# Shaping a nanobody against ferrous iron transport protein A

The target is ferrous iron transport protein A from an archaeon of the TACK group, and the sequence shown may be just one domain of it. The site spans strands near both ends of the chain, adjoining loops and short helical stretches.

Target sequence: MVEEVVPLSTMPAGSKGIIEQLSGGVGLTRRLMEMGMTAGTQVEVIRNDMGPIVVKTRGITIAIGRGMANHILVRKIM

Starting nanobody: QVQLQESGGGLVQAGGSLRLSCAASGSIPSNYSLTWYRQAPGKQREWVATMNSNGHKAYASSVEGRFTLSRDNAKNTVYLQMNSLKPEDTAVYYCNLYTRSASYWGQGTQVTVSS

Every structure and outcome here reflects a computer prediction, with nothing measured at the bench. Numbering runs sequentially along each chain and follows no antibody scheme. All replacements are in the nanobody, and each variant is built on and compared with the current lead, initially the starting design.

## The CDR loops

What does N31F/T50L/N52Q do in CDR1 and CDR2?

Predicted affinity falls. In the lead, N31 rests on target P12 and hydrogen-bonds to the A13 backbone, T50 meets target T10, and N52 only grazes the surface. The variant has no reliable pose. All three side chains grow, so crowding is plausible, but none can be singled out.

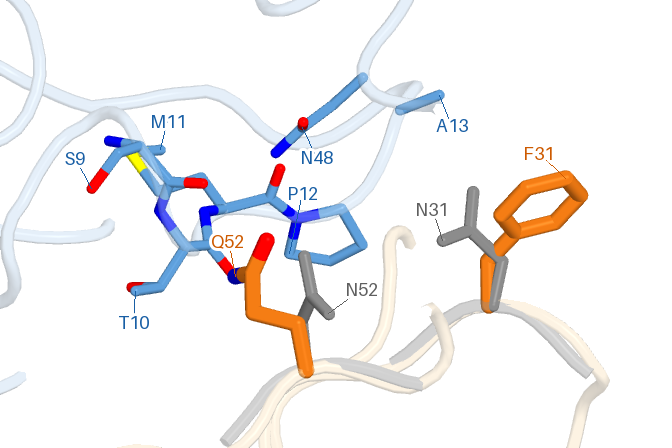
N31F and N52Q near target T10, P12 and A13, overlaid on the earlier pose, with old side chains gray, new ones orange and target residues blue. Dashes in these pictures mark polar contacts in a single prediction; the text counts only contacts that most of the models share.

How does A102W/S103V fare in CDR3?

It ranks lower. Binder A102 brushes target M78 and S103 lies against it. Larger, greasier groups might seem to suit methionine, yet this pair leaves the binder's placement uncertain.

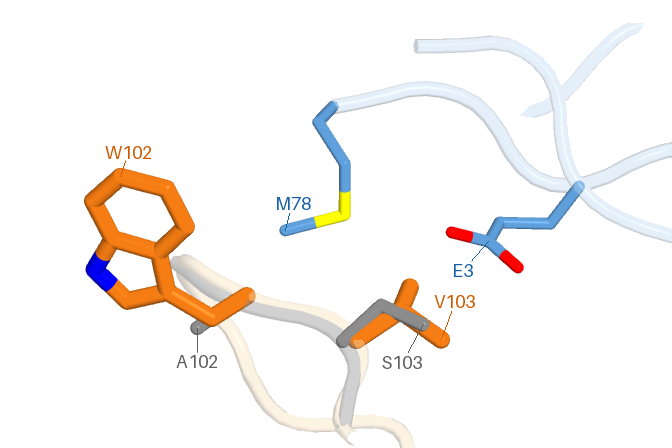
A102W and S103V beside target E3 and M78, superimposed on the earlier pose.

## The middle of CDR3

What happens with Y98R?

The calculation disfavors it. Binder Y98 nestles among target P12, S15, K76 and M78 and hydrogen-bonds to the backbone of K16 and I77. With arginine, no dependable pose emerges. Losing the ring and bringing positive charge near target K76 are both likely costs.

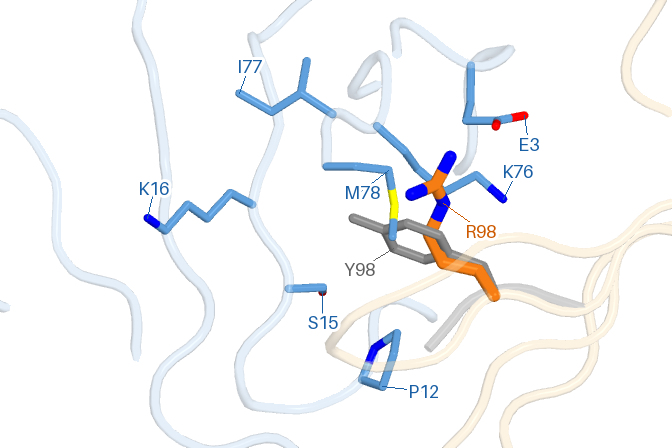
Y98R among target P12, S15, K76 and M78, shown on the earlier pose.

And with Y98F?

Predicted affinity rises, and this becomes the current lead. Phenylalanine keeps the ring's packing while giving up the backbone hydrogen bonds, and framework Y37 gains a hydrogen bond to target K76. The ring appears to matter more than the hydroxyl, whose bonds may not repay the cost of shedding water.

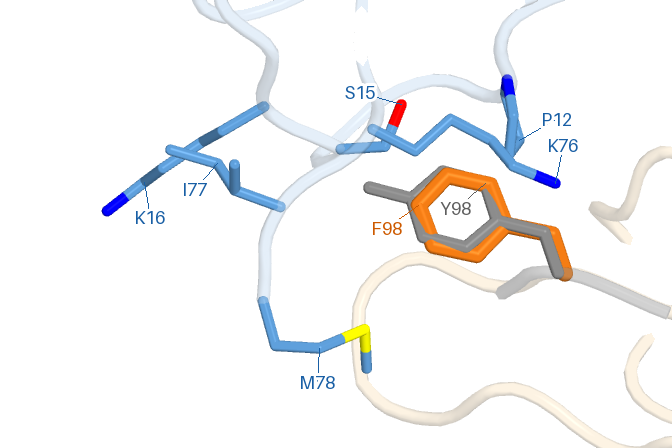
Y98F with target P12, S15, K16, K76, I77 and M78.

## The face over target T10 and P12, and its edges

Where does Y32W/T50I/R100Y rank?

It ranks far worse. In the lead, Y32 skims target P12, T50 sits on T10, and R100 lies against G14. The variant cannot be placed with confidence. Like the earlier leucine, isoleucine removes binder T50's hydroxyl and adds bulk, but the new aromatics could equally be responsible.

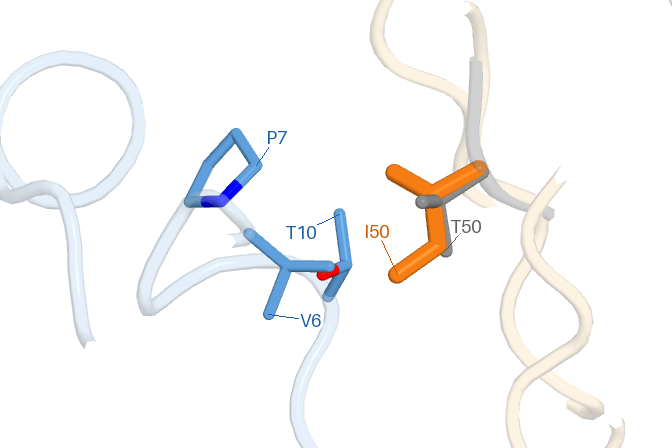
T50I near target V6, P7 and T10, overlaid on the earlier pose.

What comes of S33Y/T50R?

This pair is expected to reduce affinity greatly. Binder S33 lies just within reach of target T10 and P12, and T50 contacts T10. No convincing pose remains, perhaps because this part of the interface has room only for short side chains.

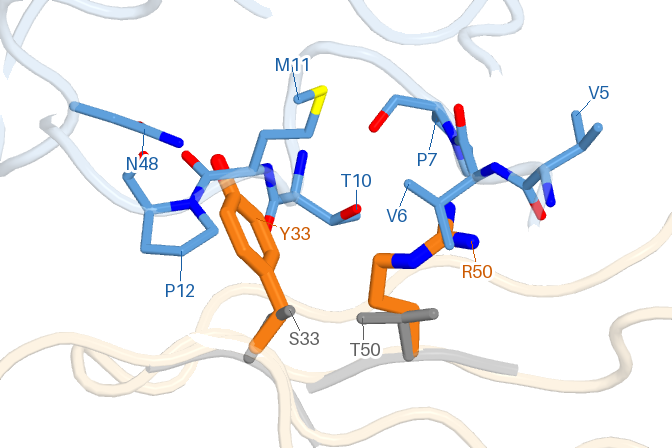
S33Y and T50R around target P7, T10 and P12, superimposed on the earlier pose.

How does Y32H/H56Y compare?

It ranks higher and becomes the current lead. Binder position 32 touches target P12 only lightly with either residue. Position 56 trades a hydrogen bond to the target D49 backbone for one to N70, keeps its packing on R66 and adds S9. Tyrosine's longer reach is a reasonable explanation, though the two replacements are not separated.

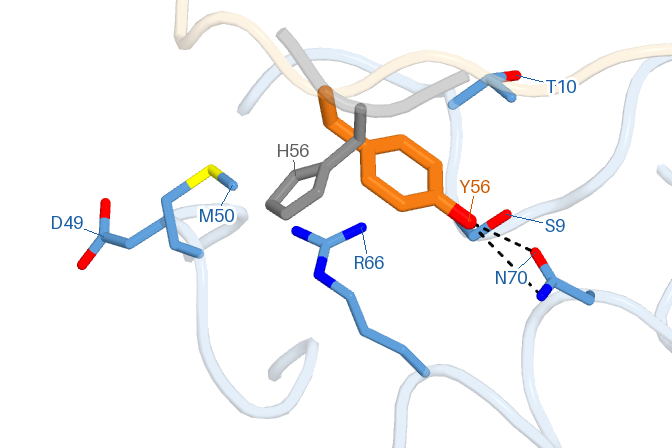
H56Y with target S9, D49, R66 and N70.

What is the effect of R100A/A102M in CDR3?

The ranking is essentially unchanged, so the lead stays. Binder A100 meets target G14 just as arginine does, and M102 still only brushes M78. Arginine's long, charged side chain seems dispensable here.

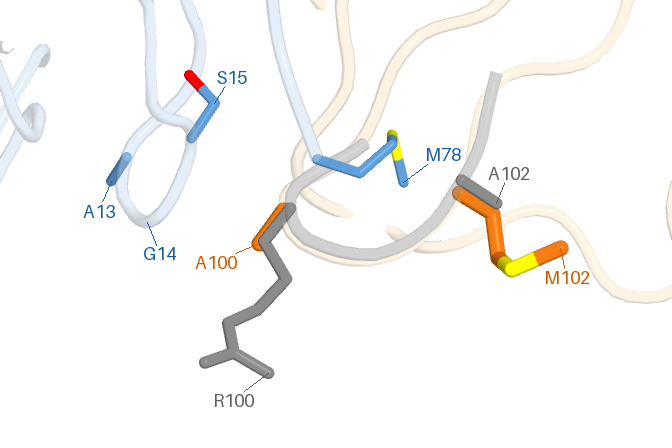
R100A and A102M near target G14 and M78.

## CDR2 and the sites near target K76

What follows from S30P/F98R?

Predicted affinity falls sharply, and the pose becomes uncertain. Binder S30 has no consistent target contact, whereas F98 fills the patch formed by target P12, S15, K76 and M78. The result agrees with Y98R, although proline could also distort CDR1.

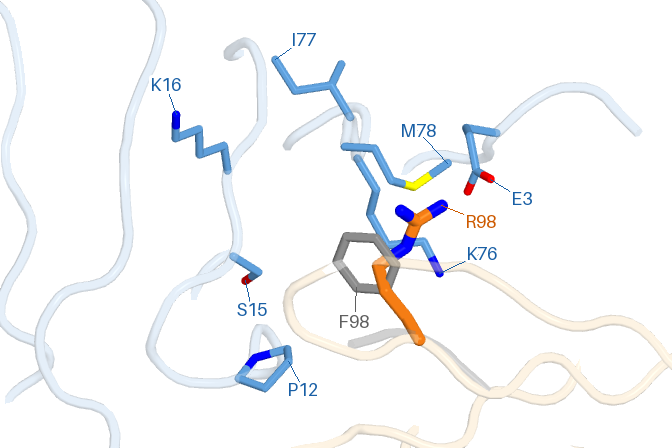
F98R among target P12, S15, K76 and M78, placed on the earlier pose.

How is N54R/Y56R/N96W judged?

It is strongly disfavored by the calculation. In the lead, N54 hydrogen-bonds to the backbone of target N48 and D49 and touches M50, Y56 engages S9, R66 and N70, and N96 hydrogen-bonds to K76. The variant yields no trustworthy pose. Arginines near target R66 may be repelled, and tryptophan cannot accept a hydrogen bond as asparagine does.

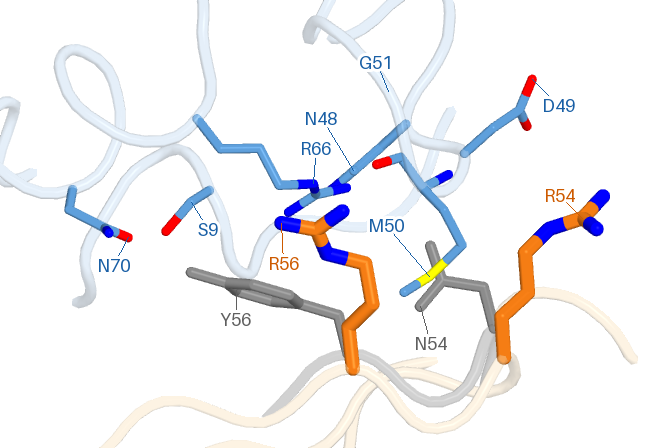
N54R and Y56R near target D49, M50, R66 and N70, overlaid on the earlier pose.

What does N54H do alone?

It ranks worse. Histidine leans on target D49 but loses asparagine's backbone hydrogen bonds and its contact with M50. Binder N52 also loses its hydrogen bond and packing at target T10. New contacts from binder N31 to target P12 and binder Y56 to target T10 apparently do not compensate, suggesting that the compact amide helps seat CDR2.

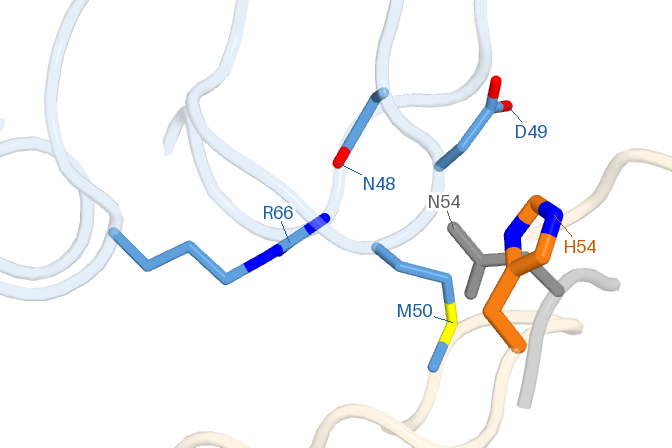
N54H beside target N48, D49, M50 and R66.

What about Y56H/F98Y/S101L?

The variant ranks much lower and has no secure pose. It restores two starting residues, removing the binder Y56 hydroxyl that reaches target N70 and returning a hydroxyl to ring 98. Binder S101 only skims target M78 in the lead. The reversions fit the earlier results, but leucine's share is unknown.

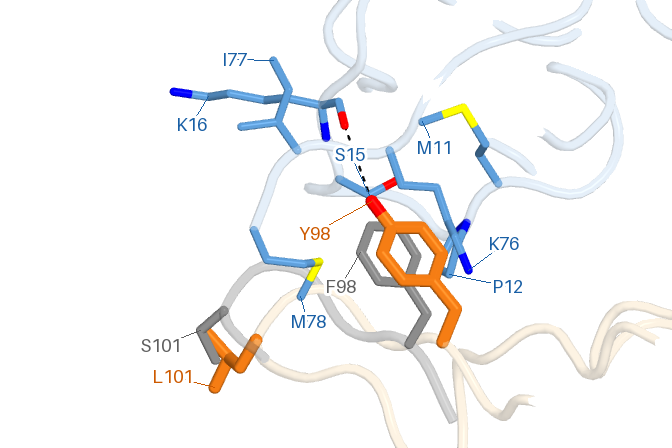
F98Y and S101L with target P12, S15, K76 and M78.

## Around target A13, T10 and M78

How does N31Y/N52R/S103W turn out?

A large drop in affinity is predicted. In the lead, N31 and N52 pack against target A13 and T10 respectively and hydrogen-bond to their backbones, while S103 grazes M78. The model finds no firm placement for the variant. Such close approaches to backbone probably leave little room for large groups.

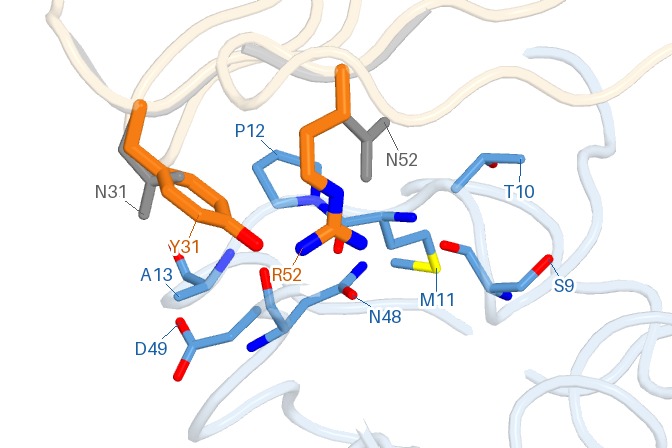
N31Y and N52R near target T10, P12 and A13, superimposed on the earlier pose.

What does N31V/T99S/R100A bring?

It is expected to enhance affinity and becomes the current lead. Binder V31 gives up the hydrogen bond to target A13 but packs on both P12 and A13, and binder S33 now settles against P12. Binder S99 remains peripheral, and A100 still meets target G14. A small hydrophobic group plausibly suits the proline and alanine, though valine's contribution is not isolated.

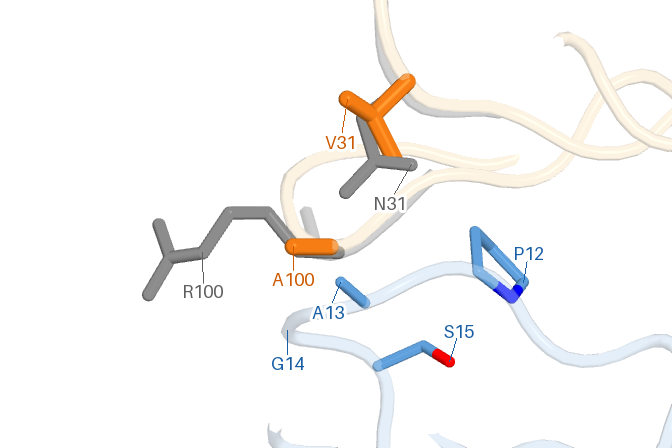
N31V and R100A beside target P12, A13, G14 and S15.

Where does S33L/N52T/S101Y land?

It ranks far lower, with its pose in doubt. The replacements alter binder S33 against target P12, N52 at the T10 backbone, and S101 on the fringe of M78. Leucine may crowd the proline, and threonine may be too short to keep asparagine's hydrogen bond.

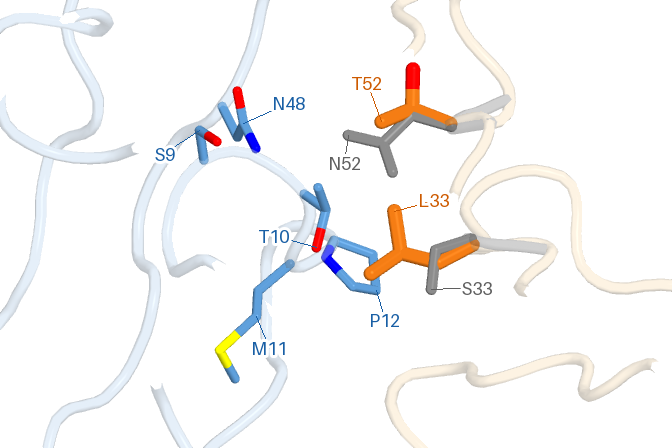
S33L and N52T near target T10 and P12, shown on the earlier pose.

What results from Y56W/S101T/S103T?

Predicted affinity falls steeply. Binder W56 still packs on target S9, T10 and R66, but loses the hydrogen bonds that this lead's tyrosine makes to S9 and N70. Binder N54 also parts from target M50. Binder T101 only brushes target M78, while T103 packs on M1 and M78. The missing tyrosine hydroxyl is a likely cause, although the threonines may contribute.

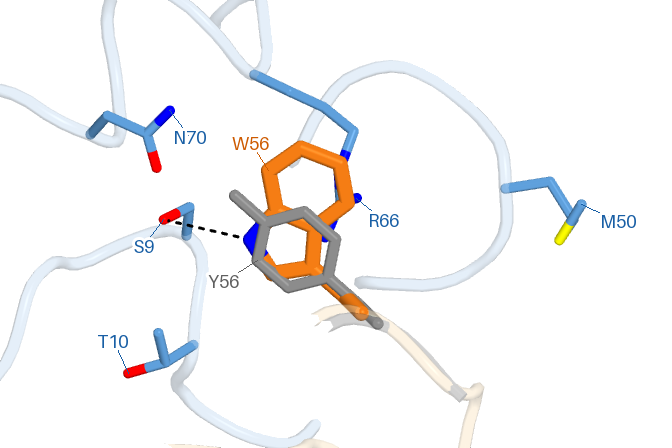
Y56W with target S9, T10, M50, R66 and N70.

## The whole interface

The best design overall carries N31V/Y32H/H56Y/Y98F/T99S/R100A. It ranks far better than the start, and its interface is predicted with moderate confidence.

Final nanobody: QVQLQESGGGLVQAGGSLRLSCAASGSIPSVHSLTWYRQAPGKQREWVATMNSNGYKAYASSVEGRFTLSRDNAKNTVYLQMNSLKPEDTAVYYCNLFSASASYWGQGTQVTVSS

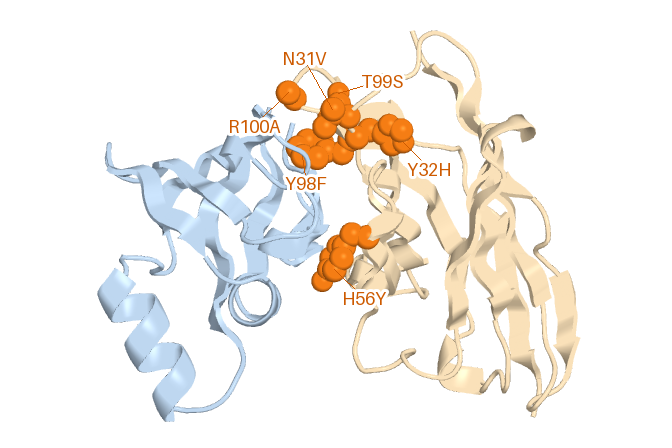
The final complex, with the target pale blue, the binder pale orange and side chains that differ from the start as orange spheres.

The predictions favor phenylalanine at binder position 98, against target P12, S15, K76 and M78, and tyrosine at 56, lying on R66 and hydrogen-bonding to S9 and N70. Asparagines at binder 52 and 54 suit the target backbone at T10 and N48, while binder N96 and Y37 offer hydrogen bonds to target K76. Framework Y37, R45, W47 and W105, never varied, cover the target's first strand.

Over target T10 through G14, the favored design uses small side chains: binder V31, S33, T50 and A100. The calculations argue against arginine at binder 98 and histidine at 54. Variants with bulky groups at 31, 33, 50 or 52 also rank lower, though always with other replacements present. The modelled target prefers a close fit, with a plain aromatic ring beside P12 and polar groups where they can reach a partner.